Tuning a minibinder against a DUF3144 protein

The site on this target, a DUF3144 domain-containing protein from Pseudomonadota, posed a mixed chemical problem. Aromatic and aliphatic side chains lay among glutamates and exposed loop backbone, so a binder had to cover greasy surface without stranding polar groups away from water. All structures and binding outcomes described here were computed, not measured.

Target sequence: MAEETNQQPQQTQDGAQPQAGTQFPPEFFECVNEYLELTHKQSQKYGERNISLAVLFAAARFNAHVFLTLVKPIDAANERKPFLDYMTTMYRRMLNEHLDGFGEERGIDVGDSELADEYRAAGIKIGRLKQDAETAAANQ

Starting binder, 72 residues: NEAKRAFLSNIKSIAAYFQRFPPEFRRQYYGMFIRWVKIFISRNKDAPPDIMEAAKALLAELERLREEAKAE

Predicted complex (target, then binder):
Amino acid sequence: MAEETNQQPQQTQDGAQPQAGTQFPPEFFECVNEYLELTHKQSQKYGERNISLAVLFAAARFNAHVFLTLVKPIDAANERKPFLDYMTTMYRRMLNEHLDGFGEERGIDVGDSELADEYRAAGIKIGRLKQDAETAAANQ
Amino acid sequence: NEAKRAFLSNIKSIAAYFQRFPPEFRRQYYGMFIRWVKIFISRNKDAPPDIMEAAKALLAELERLREEAKAE
Repeated sequence: MAEETNQQPQQTQDGAQPQAGTQFPPEFFECVNEYLELTHKQSQKYGERNISLAVLFAAARFNAHVFLTLVKPIDAANERKPFLDYMTTMYRRMLNEHLDGFGEERGIDVGDSELADEYRAAGIKIGRLKQDAETAAANQ
Repeated sequence: NEAKRAFLSNIKSIAAYFQRFPPEFRRQYYGMFIRWVKIFISRNKDAPPDIMEAAKALLAELERLREEAKAE
């Protein structure tokens, strides 16, 4: 029973694709919006750089608490590395997705996406993949 | 395959739930969901036809929703 509450990525190559097991409750994005509204309000008072760090600090503290809630104490040492790897992989992927999306929306070159192979395989032309396709077509 | 149907059903439900958000928020995340479904299609080309048809229908609906949000 405890192993189910200590869910880890089951796909060895995961982090590159959305998982069927990663389902969002209906309220997930409402919560995200509430956090974003709070960060906006605080940023007006304390500055975006300070609030960016504060959010990262709070997320780390909360997720460390969640780990210790879900993992039996006897398993904690063995589960630490898989947990850290999972959390940092997921966060890094989310950063890539938002940078790619914002860059496309705002017309800003945000550099090469770490998700480029997934985009290429899916026929997604975003950011530099869009520029490369346009350059290749022009050179024909 | 039950997990693949659950994924598509979950995205469909989220997209419907998103109607309550402002257009700017909807445009951003419908774009992200479109990319998720495209990646799903590319990685599941051997899935049963009913799953692939559902994924393509969901993709078309997400594209429509994003265009509606742009017009607002």

The binder met the target mainly through its first two helices. Each trial made one or more swaps in the working design, the best binder found up to that point.

1. F21W/F33H changed binder Phe21, a loop residue lying against target Phe29 and Glu30, and Phe33 in the second helix, which also touched Phe29. Against the working design, the pair likely lost heavily on binding. No reliable pose emerged. A bulkier ring or a more polar one may have disrupted the packing around Phe29, but their effects could not be separated.

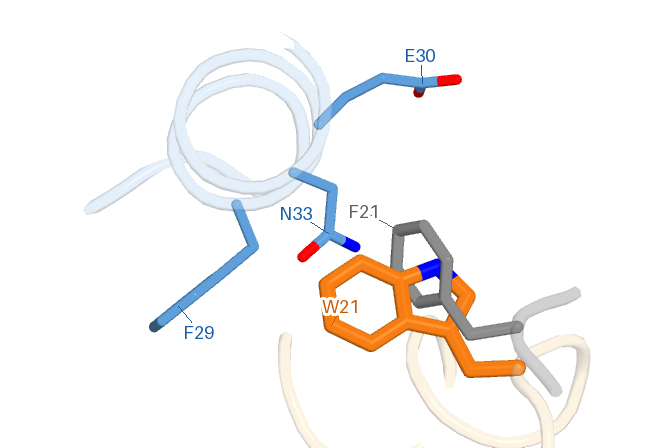
F21W near target Phe29, Glu30 and Asn33, with the old side chain in gray, the new one in orange and target residues in blue. In every panel, a dashed line is a polar contact in that particular model; a bond that most other predictions lack is treated as absent in the text.

2. K38N shortened a second-helix lysine that rested on target Ile124. In comparison to the working design, this binder showed essentially no change in predicted affinity. Asn38 still reached Ile124, suggesting that the contact needed neither a long chain nor a positive charge. Lysine stayed.

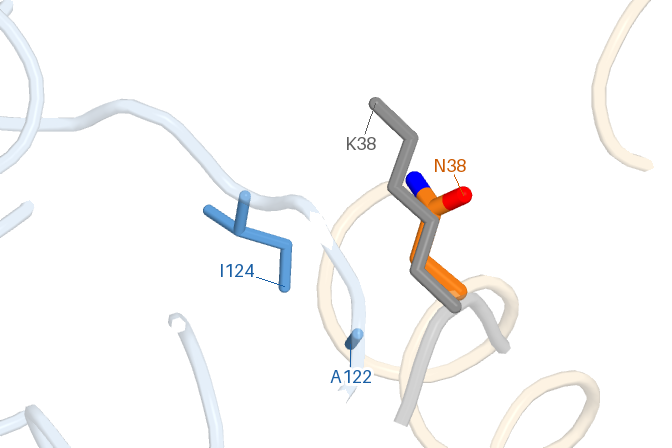
K38N beside target Ala122 and Ile124.

3. R35S replaced a second-helix arginine that lay across target Ile124 and Ile126. Versus the working design, it was predicted to bind far worse. The model could no longer place the binder with confidence. Arginine offers a long hydrocarbon stem as well as a charge, and serine was probably too short to cover the isoleucines.

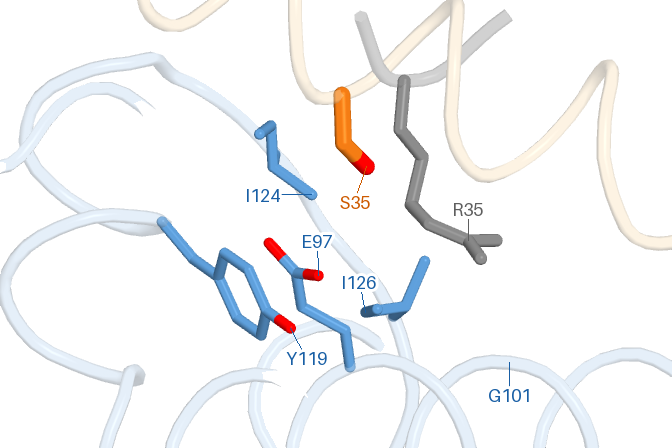
R35S with target Glu97, Gly101, Tyr119, Ile124 and Ile126.

4. R43Q removed the charge from a second-helix arginine that formed a salt bridge with target Glu118. The prediction: no real change in binding. Gln43 only grazed target Gln13 and Glu118, so the salt bridge apparently added little, as is common for ion pairs exposed to water. The swap was not kept.

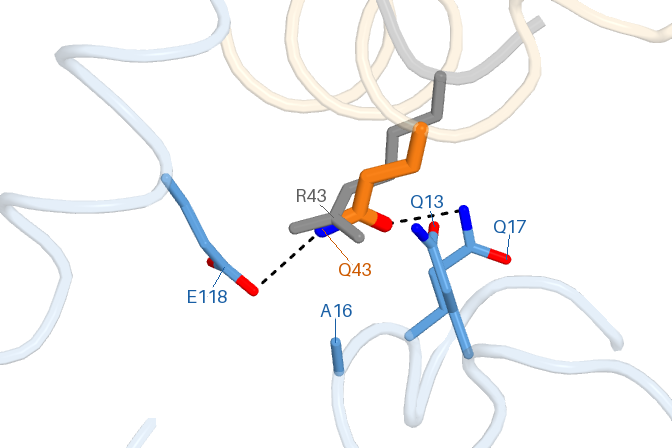
R43Q among target Gln13, Ala16, Gln17 and Glu118.

5. I14S/S42N altered first-helix Ile14, which packed against target Phe24 and Phe29, and second-helix Ser42, which touched target Ala122. Against the working design, the pair likely won on binding, and both swaps were carried forward. Ser14 still touched Phe29, and Asn42 still touched Ala122. The pose shifted, bringing binder Tyr17 and Met32 onto Phe29 while Tyr17 gave up its hydrogen bond to target Glu30. A smaller residue at 14 may have let the helices settle differently, though neither swap was tested alone.

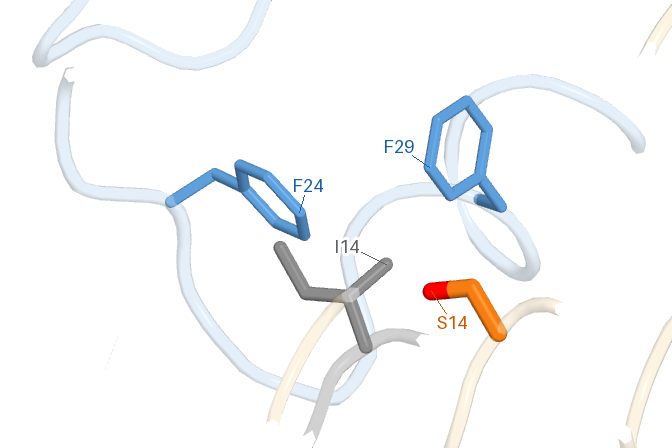
I14S facing target Phe24 and Phe29.

6. R43K exchanged the arginine paired with target Glu118 for another cation. In comparison to the working design, the lysine variant showed about the same computed affinity. Lys43 kept the salt bridge and touched target Gly15. With the glutamine result, this suggested a position tolerant of different long, polar side chains. Arginine remained.

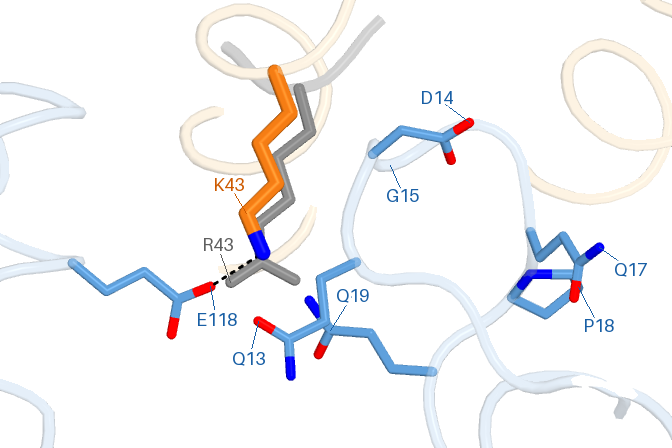
R43K with target Glu118 and nearby residues including Gly15, Pro18 and Gln19.

7. N42W put a large aromatic ring where the binder's asparagine touched target Ala122. Versus the working design, it was expected to bind about equally well. Trp42 packed against target Ala121 and Ala122 and hydrogen-bonded to the Ala121 backbone. The added contacts did not explain the tie, a reminder that touching more surface need not improve a design. Asn42 was retained.

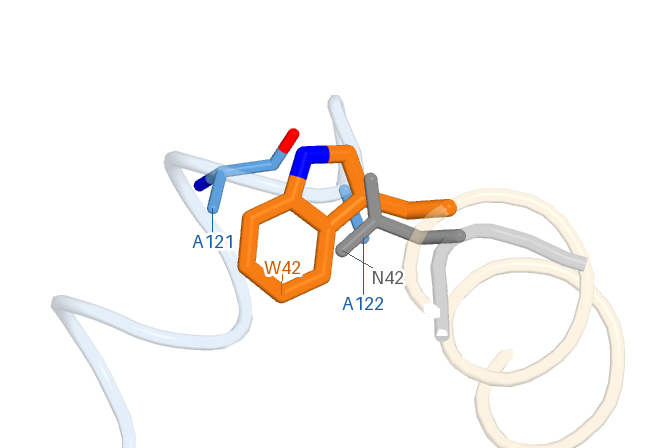
N42W next to target Ala121 and Ala122.

8. F33L traded the binder ring that met target Phe29 for a smaller, branched hydrocarbon. The modelled result: a worse binder. Leu33 made no lasting contact with the target, and the pose moved. Hydrophobicity alone seemed insufficient here, and the reach and flat face of phenylalanine probably mattered.

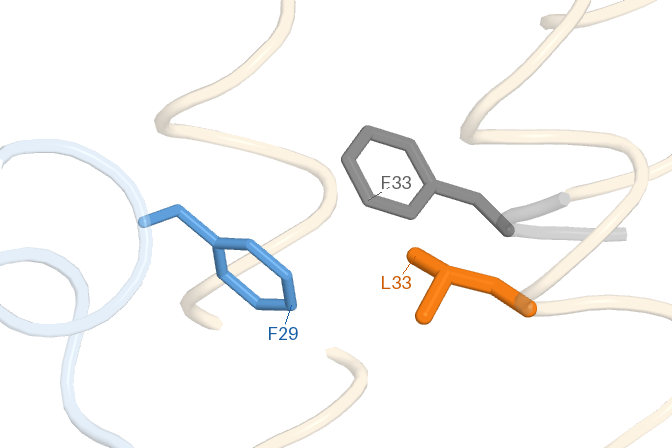
F33L opposite target Phe29.

9. K38S/R43W replaced the binder's lysine on target Ile124 and its arginine paired with Glu118. Against the working design, the combination likely lost on binding. Ser38 still touched Ile124, whereas Trp43 merely brushed target Thr12 and Glu118. Because glutamine had shed the salt bridge at no evident cost, a poorly buried tryptophan or the very short serine seemed a likelier cause than the missing charge.

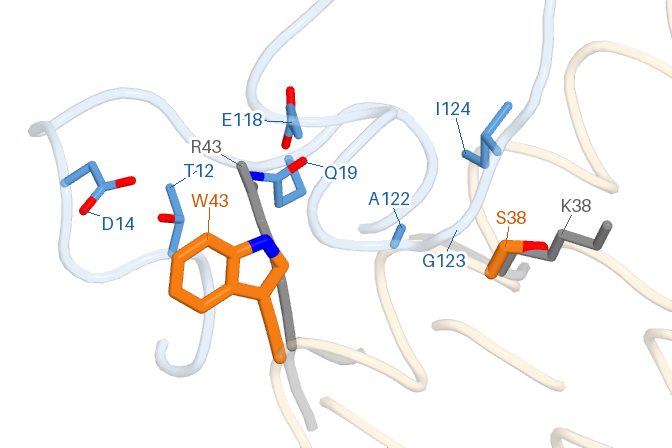
K38S/R43W with target residues including Thr12, Glu118, Ala122 and Ile124.

10. S13A removed the hydroxyl from a first-helix serine that had no consistent target contact. In comparison to the working design, the binder carrying it showed a gain in predicted affinity, and took its place. Ala13 packed against target Pro26. Nearby, binder Asn10 and the backbone of Phe7 formed hydrogen bonds to target Gln23, while Asn10 moved from Phe24 to Pro25. Alanine favors helices and suits the nonpolar face of a proline, and either property could have helped seat this helix.

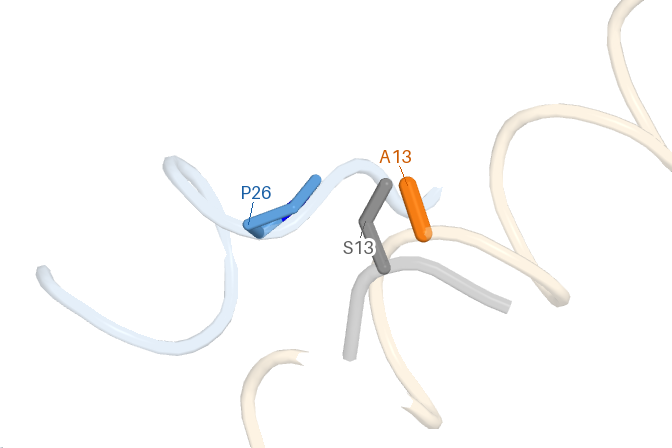
S13A beside target Pro26.

11. F7K/F40Y changed first-helix Phe7, whose backbone hydrogen-bonded to target Gln23, and second-helix Phe40, which had no steady hold on the target. Versus the working design, the pair was predicted to bind worse. Lys7 touched target Thr22, and Tyr40 stayed out of regular contact. The Gln23 hydrogen bonds disappeared, as did one from binder Ser14 to the backbone of target Pro25. Either swap might have nudged the first helix out of position.

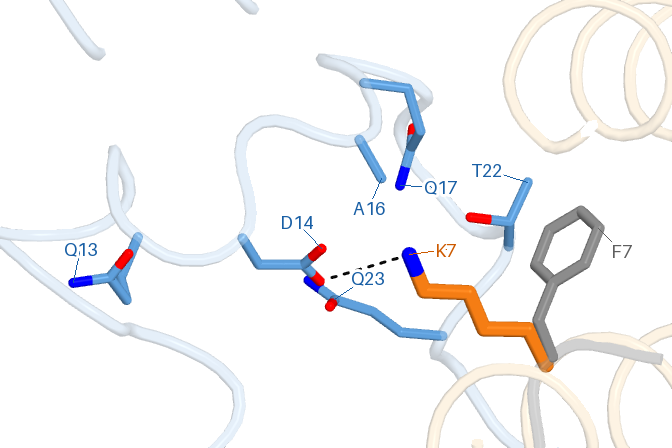
F7K near target residues including Gln17, Thr22 and Gln23.

12. I11E placed an acid in the first helix, where isoleucine only lightly touched target Phe24. The computed outcome: a much worse binder. Glu11 found no stable partner on the target, and the hydrogen bonds to Gln23 and the Pro25 backbone were lost. Ile11 may have supported the binder's own packing, or a charge may have been costly so close to Phe24.

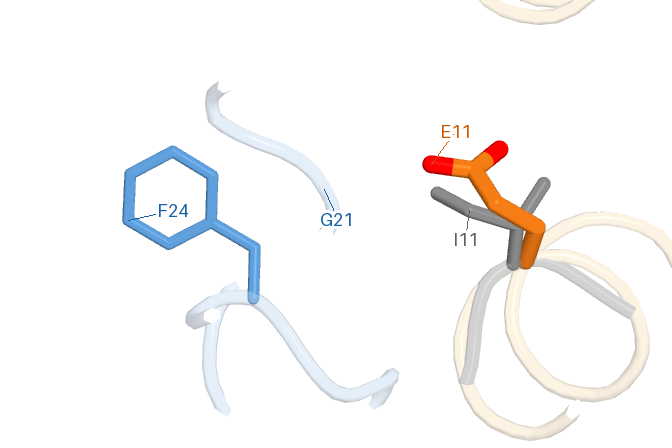
I11E with target Gly21 and Phe24.

13. S14N/R43K enlarged binder Ser14, which by then hydrogen-bonded to the backbone of target Phe24 and Pro25 and touched Phe29, and again replaced the arginine paired with Glu118. Against the working design, the pair likely lost on binding by a wide margin. Lys43 kept the salt bridge. Asn14 held on to Phe24 and Phe29 but not Pro25, and the binder's bonds to Gln23 vanished. Since R43K alone had been neutral earlier, the likelier cause was asparagine, perhaps too large for this close approach.

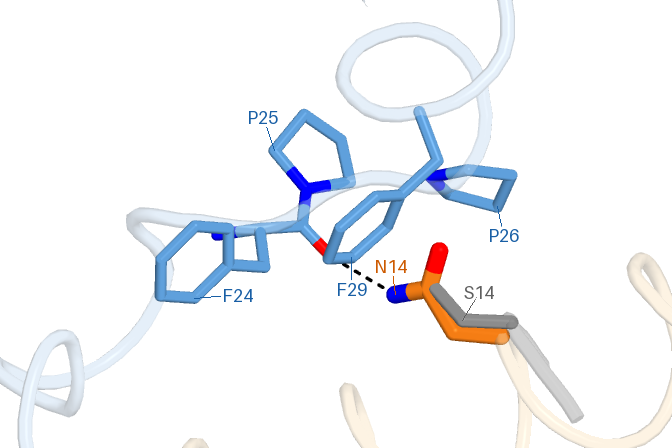
S14N among target Phe24, Pro25, Pro26 and Phe29.

14. Y17H/R43M replaced first-helix Tyr17, which spanned target Pro26, Phe29 and Glu30 and hydrogen-bonded to Asn33, along with the arginine on Glu118. In comparison to the working design, this binder showed a loss of modelled affinity. His17 hydrogen-bonded to Glu30 and still touched Pro26 but missed Phe29 and Asn33, while Met43 rested on target Ala16. The shorter ring was a plausible cause, although the methionine could have contributed.

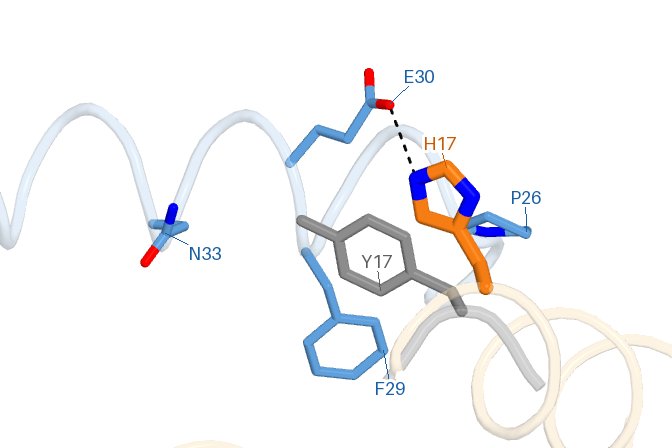
Y17H with target Pro26, Phe29, Glu30 and Asn33.

15. Y17A removed that same binder ring from target Pro26, Phe29, Glu30 and Asn33. Versus the working design, it was expected to bind worse. Ala17 reached only Pro26, and a new salt bridge from binder Arg20 to target Glu30 did not compensate. This single swap supported the idea that tyrosine's long ring and hydroxyl suited the partly polar patch.

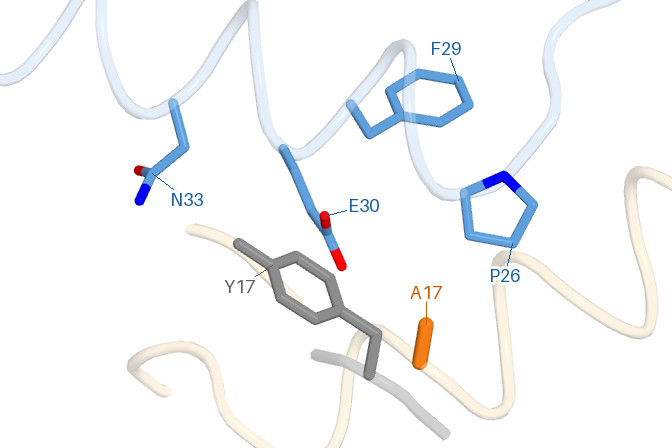
Y17A facing target Pro26, Phe29, Glu30 and Asn33.

16. Q28H introduced a ring in the second helix, where glutamine lay against target Phe102 and Glu105. The prediction: a better binder, and the swap was kept. His28 hydrogen-bonded to target His98 and Glu105 and packed against both, as well as Gly101 and Phe102. Binder Arg35 also gained contact with target Tyr119. An imidazole can offer a flat face and hydrogen bonds at once, which probably matched this mixed surface.

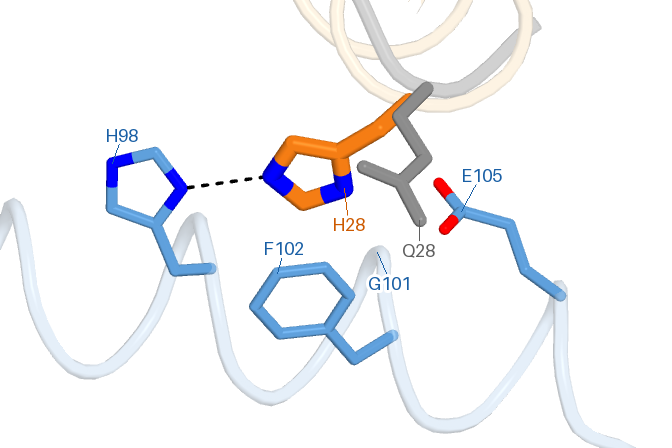
Q28H with target His98, Gly101, Phe102 and Glu105.

The best design overall carried S13A/I14S/Q28H/S42N. It was predicted to bind far better than the starting binder, with a confidently modelled interface.

Final binder: NEAKRAFLSNIKASAAYFQRFPPEFRRHYYGMFIRWVKIFINRNKDAPPDIMEAAKALLAELERLREEAKAE

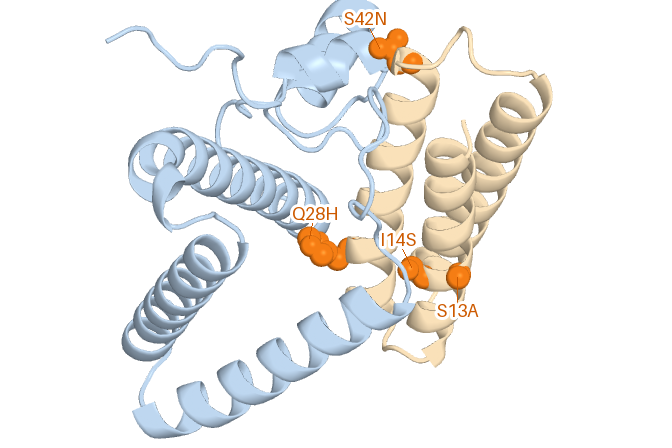
The final complex, with the target in pale blue, the binder in pale orange and side chains that differ from the start as orange spheres.

The predictions favored an aromatic cluster around target Phe29, with tyrosine at binder position 17 and phenylalanine at 33. Binder Phe18, Tyr29 and Trp36 also met that residue but were never varied. Along the target stretch from Gln23 to Pro26, the models preferred small side chains, alanine at binder position 13 and serine at 14, with Ile11 left in place. Histidine suited position 28, opposite target His98, Phe102 and Glu105, and the long arginine at 35 suited target Ile124 and Ile126.

Binder positions 38, 42 and 43 accepted the single swaps tried without predicted gain or loss. The changes to avoid, by these models, were a charge at 11, smaller replacements for Tyr17, Phe33 or Arg35, and probably asparagine at 14.